The target was the bacterial ribonuclease VapC.

Target sequence: MLLDSNVIIYGARPSYDSVRRFIDGQEAMVSAVSRVEVLGYHKLTSQHHRKLEDLFRSLLVLPISDPIIERAIALRQQRRMSLGDALIAATALVHDLKLATANTNDFDWIGGLNVVNPIAR

Starting nanobody (VHH) sequence, numbered sequentially along the chain: EVQLVESGGGLVQPGGSLTLSCAASGSIFAVDNWAWYRQAPGKKRELVAGITIGGKKAYMDSVKGRFTISRDNAKNSVYLQMNSLRAEDTAVYYCAAVEVTPTSFRDYWGQGTLVTVSS

Modelled complex:
Amino acid sequence: MLLDSNVIIYGARPSYDSVRRFIDGQEAMVSAVSRVEVLGYHKLTSQHHRKLEDLFRSLLVLPISDPIIERAIALRQQRRMSLGDALIAATALVHDLKLATANTNDFDWIGGLNVVNPIAR
Amino acid sequence: EVQLVESGGGLVQPGGSLTLSCAASGSIFAVDNWAWYRQAPGKKRELVAGITIGGKKAYMDSVKGRFTISRDNAKNSVYLQMNSLRAEDTAVYYCAAVEVTPTSFRDYWGQGTLVTVSS
């Protein structure tokens, strides 16, 4: 299961225990892009930064390979999407992983990508 | 410089077992994640298994129950125990390491070790 950046953020928050249990119940993986998106947020407090780093240490971080870059290029040629979303979707496609995201509409148009929302319910 | 060196590949009969090893040499701070990848002829490189610094393991469905990943942090090493090998497990196996320091995020790759499963 590949996690989108928002799922990681929710999984580190105390009010989202169900999201954290979902992450812990999965063989959870993340893109290296998600480290930039999550840990690079300029308004993180030192406490939030530490909690997110600890969560990332429990997740398998996948590098951005050349096949992932090429797939992300192809996705962005098909439809307007952010660089981060394109790289995350490409990572899931290249590794044949399900994608967990709170924003399924951003990804459900992509053929061959299995998308789930761990926050719904 | 950091180098990853795989060992333990070879020829094995179906149903057999192999243990792959990979060690990091050089000036590596600490490995956050280890992973094993494989690439069969004419196929894309695929993730096989990974292990976090805390010891949490992940496996692709094709190897789950047959392969076991482990790490030895004191030796900067990762291992892949491969049991009940099948012809479709034939591939070059690569180890990968992710290093995270306060100032850098780096990934390293080995040169690969060939595993052949042949009846």

All structures and effects on binding described here were predicted by a model, and none was measured in the laboratory.

The first mutant, K to Y at position 56 in the binder's CDR2, came out behind the starting design in the prediction. The lysine had only grazed target I23, D24, Q26 and S58, yet with tyrosine the binder could not be placed reliably. A flexible, positive side chain may have suited the surroundings of the acidic D24 better than a neutral ring.

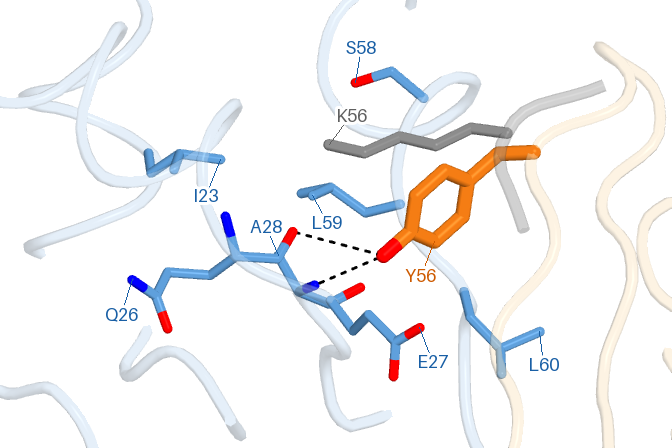
K to Y at position 56, with the old side chain in gray, the new one in orange and target residues, including I23, Q26 and S58, in blue. These views use one predicted model apiece and draw its polar contacts as dashes; the text counts only contacts that most of the models share.

With K to R at position 56, the prediction was about level with the starting design, which remained the current lead. Arginine replaced the lysine's glancing contacts with a salt bridge to target D24 and a hydrogen bond to the backbone of target S58. Keeping the charge appeared to be tolerated, although the new bonds brought no evident advantage.

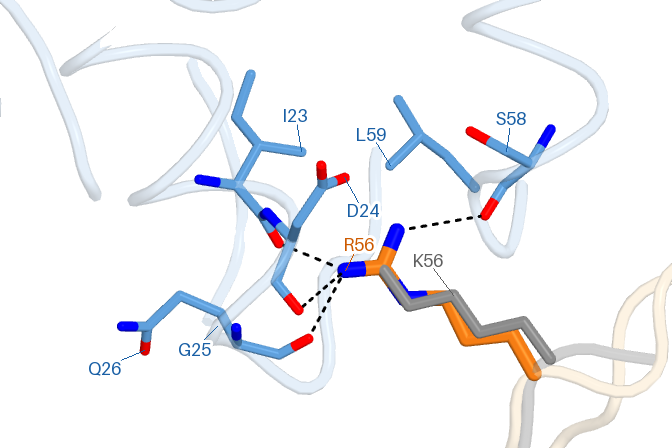
K to R at position 56, near target D24, Q26 and S58.

G to K at position 54, also in CDR2, came out ahead in the prediction. Glycine had made no consistent contact, whereas lysine formed a salt bridge with target D54, hydrogen-bonded to its backbone and lay against target R57 and S58. The long side chain probably helped by bringing a positive charge within reach of the acid. Binder K56 also gained a hydrogen bond to the backbone of target D24, and the edit was carried forward.

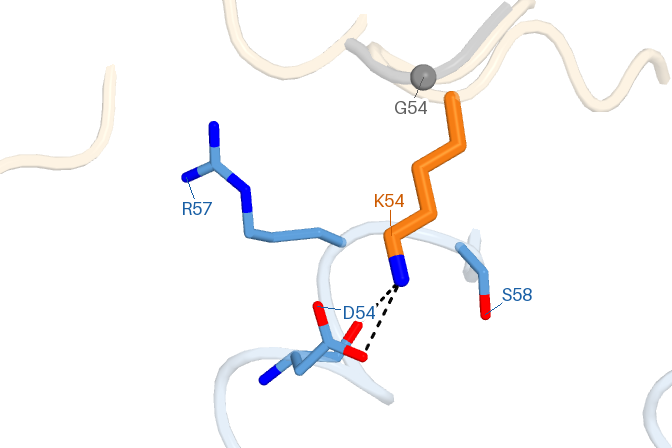
G to K at position 54, with target D54, R57 and S58.

In CDR1, N to D at position 33 fell far behind the current lead in the prediction. Asparagine had rested against target L60, and the aspartate mutant yielded no dependable binding arrangement. Since the two residues are similar in shape, the likely cause was the cost of placing a negative charge against a hydrophobic surface.

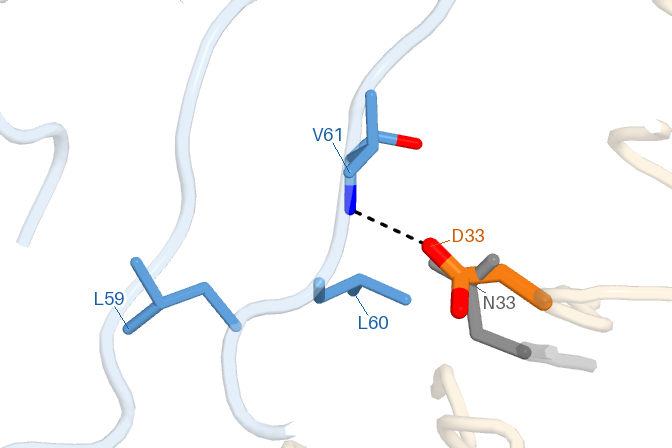
N to D at position 33, beside target L59, L60 and V61.

F to Y at position 105 in CDR3 left the prediction essentially unchanged and was not kept. Both rings lay against target A32, R35 and V61, and binder K56 gained a contact with target S58. The site seemed to accommodate the added hydroxyl without making use of it.

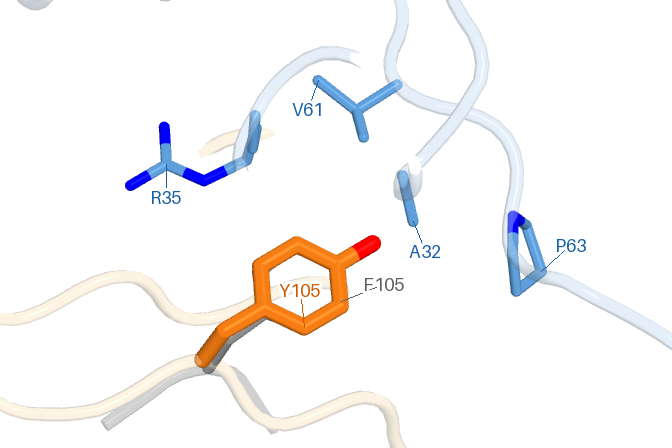
F to Y at position 105, with target A32, R35, V61 and P63.

The mutant carrying D to G at position 32 in CDR1 came out behind in the prediction. Aspartate had formed a salt bridge with target R57, while glycine made no lasting contact. The lost charge pair was the simplest explanation, although glycine may also have loosened the loop.

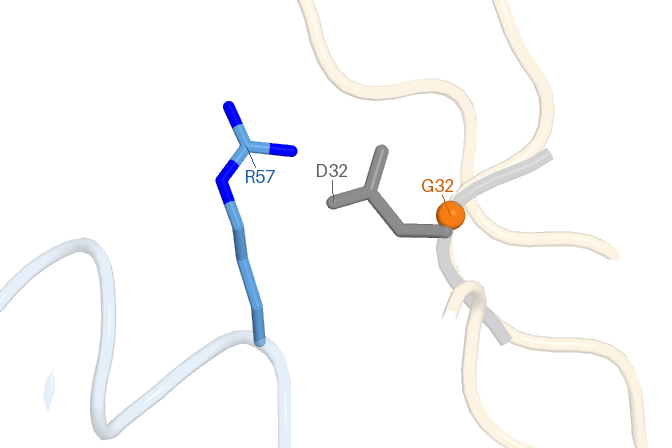
D to G at position 32, next to target R57.

Y to F at position 59 in CDR2 came out roughly even in the prediction, and tyrosine was retained. Both residues hydrogen-bonded to target E27 through their own backbone, which plausibly explained why the hydroxyl was dispensable.

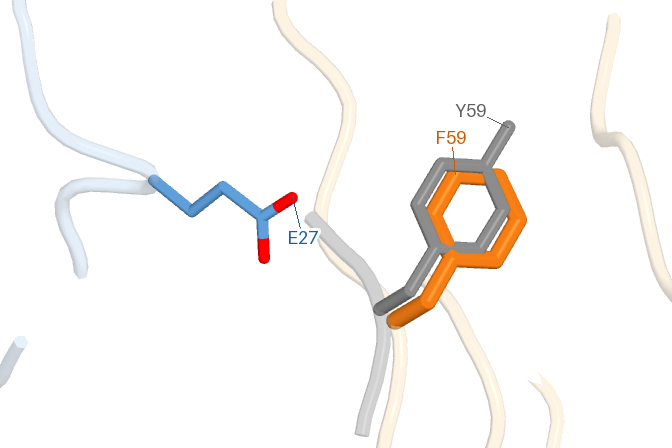
Y to F at position 59, with target E27.

The prediction put A to V at position 58, in CDR2, ahead of the current lead. Alanine had touched only target E27, while valine also reached target M29 and L60. Its branched, nonpolar side chain probably filled the space over these two hydrophobic residues more fully. Binder L47 lost its contact with target M29 in this mutant, which became the current lead.

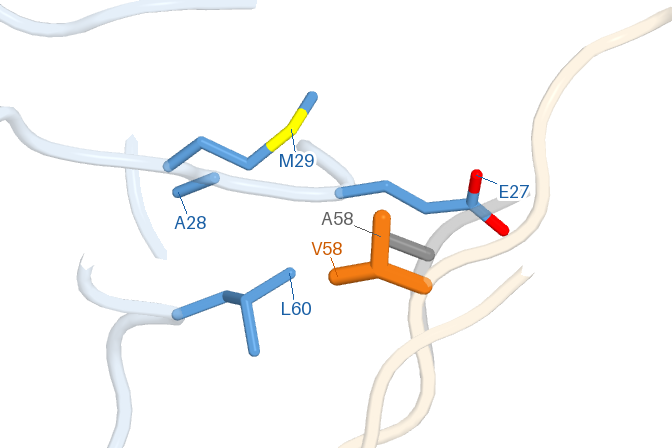
A to V at position 58, among target E27, A28, M29 and L60.

Y to W at position 59 came out behind in the prediction. The residue's backbone still bonded to target E27, and in the binder's framework K44 gained a hydrogen bond to the backbone of target V94 while L47 again met target M29. These contacts did not explain the setback.

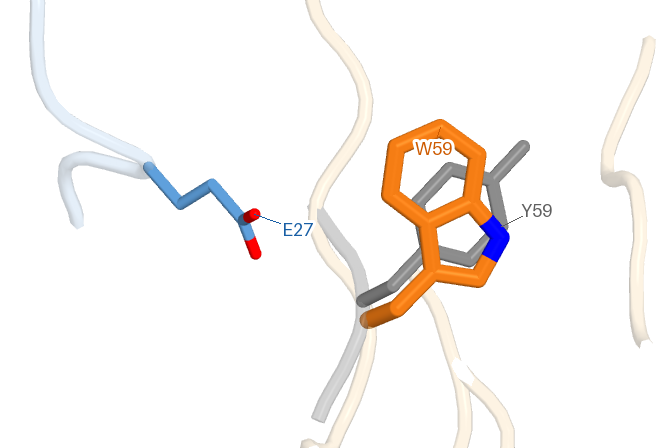
Y to W at position 59, beside target E27.

K to G at position 54, a return to the starting residue, finished behind the current lead in the prediction. The salt bridge and hydrogen bond to target D54 disappeared, as did the packing against target R57 and S58, and binder M60 lost contact with target M29. The reversal suggested that the lysine still contributed alongside binder V58, and it stayed in place.

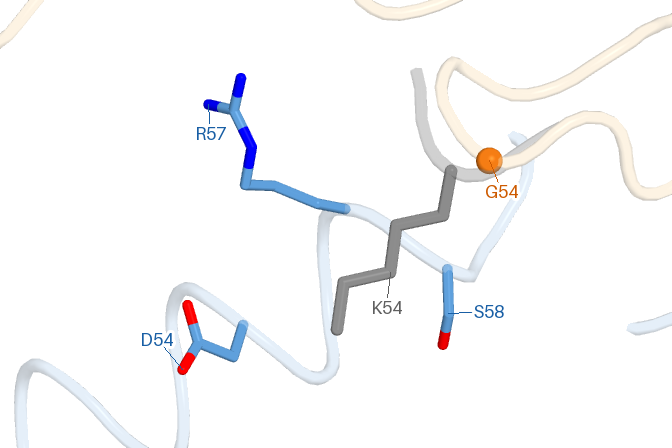
K to G at position 54, with target D54, R57 and S58.

For Y to D at position 59, the predicted result was about a tie, leaving the current lead unchanged. The backbone hydrogen bond to target E27 persisted, although aspartate brought a second negative charge close to that glutamate. An aromatic ring therefore appeared unnecessary here.

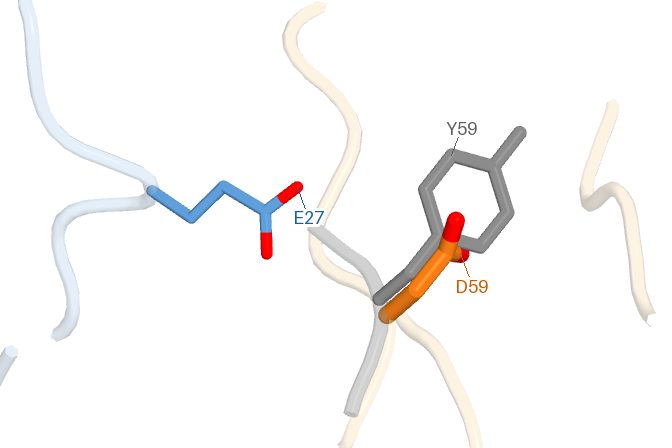
Y to D at position 59, near target E27.

V to P at position 31 in CDR1 came out about level in the prediction and was not adopted. Neither residue engaged the target consistently, and the loop seemed to tolerate the rigidity of proline. A hydrogen bond appeared between binder K44 and the backbone of target V94 without evident benefit.

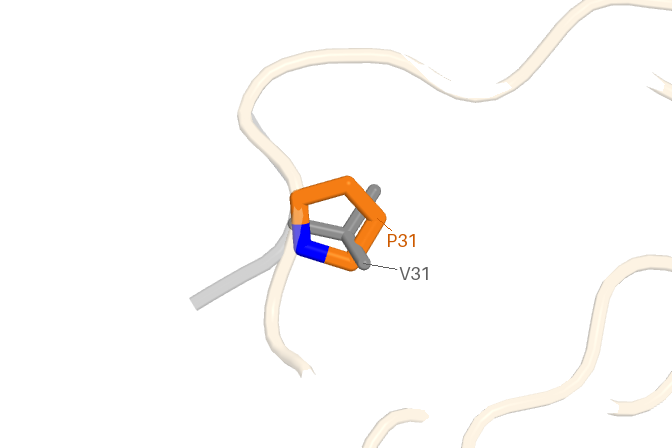
V to P at position 31, with no target residue near enough to be drawn.

K to L at position 56 came out far behind in the prediction. In the current lead, this lysine donated hydrogen bonds to the backbone of target D24 and Q26, whereas the leucine mutant gave no trustworthy model of the complex. Leucine can form neither bond with its side chain. Together with the tyrosine and arginine mutants, this suggested a need for a long, positively charged hydrogen-bond donor.

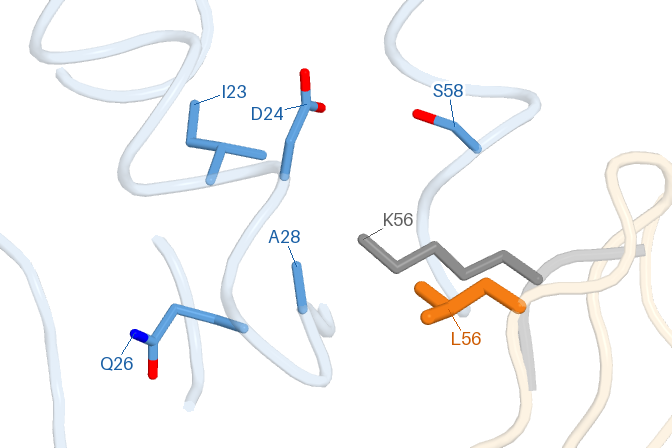
K to L at position 56, with target I23, D24, Q26 and S58.

V to N at position 58 placed the mutant behind the current lead in the prediction. Asparagine kept valine's contacts with target E27, M29 and L60 and added a hydrogen bond to the E27 backbone, while target M29 gained a contact with binder L47 and lost one with binder M60. The extra bond probably failed to repay the cost of shielding a polar amide from water beside hydrophobic residues.

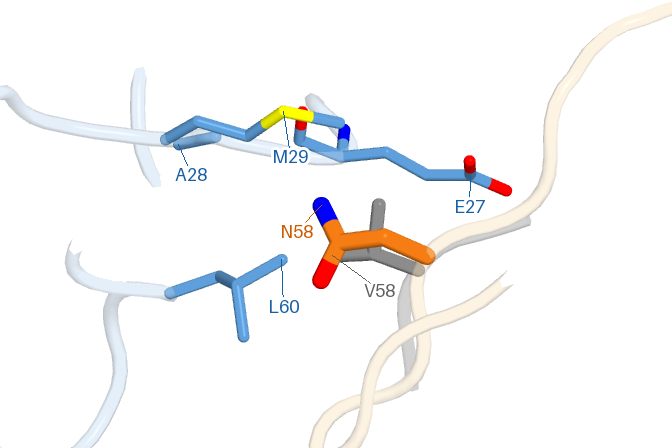
V to N at position 58, among target E27, A28, M29 and L60.

In CDR3, D to Y at position 107 came out far ahead in the prediction. Aspartate had only brushed target P63 in the current lead, whereas tyrosine lay against target L62 and P63 and hydrogen-bonded to the L62 backbone. A broad, uncharged ring plausibly suited this nonpolar stretch better than a short carboxylate. Elsewhere, binder K56 gained contact with target S58 but lost its bond to target Q26, and binder V100 and F105 lost their contacts with target R35 and A32, respectively. The edit was carried forward.

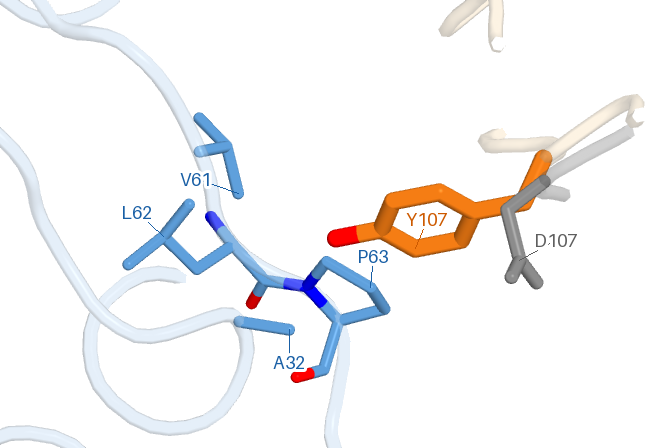
D to Y at position 107, with target A32, V61, L62 and P63.

T to G at position 52 in CDR2 dropped far behind the current lead in the prediction. Threonine had hydrogen-bonded to the backbone of target R57 and sat against target S58 and L59, while glycine scarcely reached R57 and S58. Binder K54 also lost both bonds to target D54, suggesting that threonine had helped to position the loop. That lysine no longer lay near the like charge of target R20, and binder D32, N33 and K56 gained contacts, but these changes apparently did not compensate.

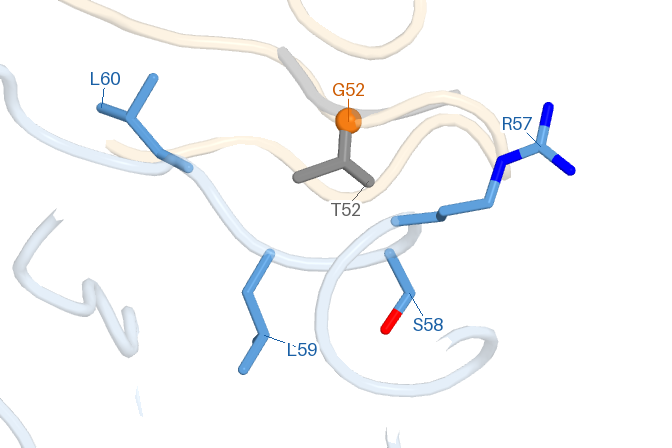
T to G at position 52, beside target R57, S58, L59 and L60.

The best design overall combined G to K at position 54, A to V at position 58 and D to Y at position 107. It came out far ahead of the starting nanobody in the prediction, and its interface was modelled with confidence.

Final sequence: EVQLVESGGGLVQPGGSLTLSCAASGSIFAVDNWAWYRQAPGKKRELVAGITIKGKKVYMDSVKGRFTISRDNAKNSVYLQMNSLRAEDTAVYYCAAVEVTPTSFRYYWGQGTLVTVSS

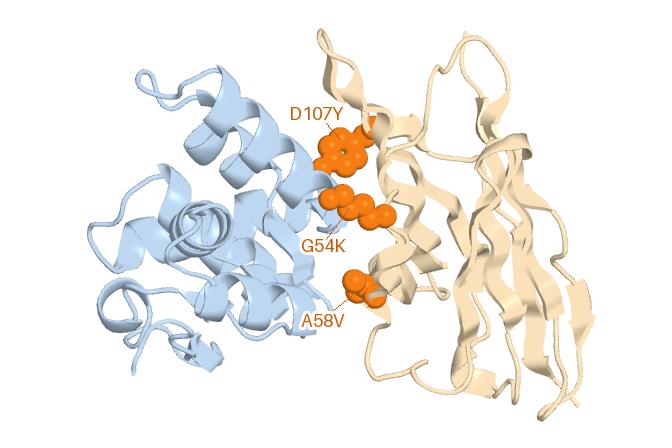
The whole final complex, with the target in pale blue, the binder in pale orange and the side chains that differ from the start as orange spheres.

Overall, the predictions favored a binder that covered the target's hydrophobic M29 and L59 to P63 stretch with uncharged side chains and paired with the charges nearby. The cover came from a small, branched hydrophobic residue at binder position 58, a neutral asparagine at 33, phenylalanine or tyrosine at 105 and tyrosine at 107. Around it, the favored binder residues were threonine at 52 for the backbone of target R57, aspartate at 32 for that arginine's charge, lysine at 54 for target D54, and lysine or arginine at 56 near target D24. Binder position 31 tolerated proline, and position 59, which bonded through its backbone, accepted phenylalanine or aspartate. The predictions argued against a negative charge at 33 or 107, leucine or tyrosine at 56, a polar amide at 58, tryptophan at 59, and glycine at 32, 52 or 54.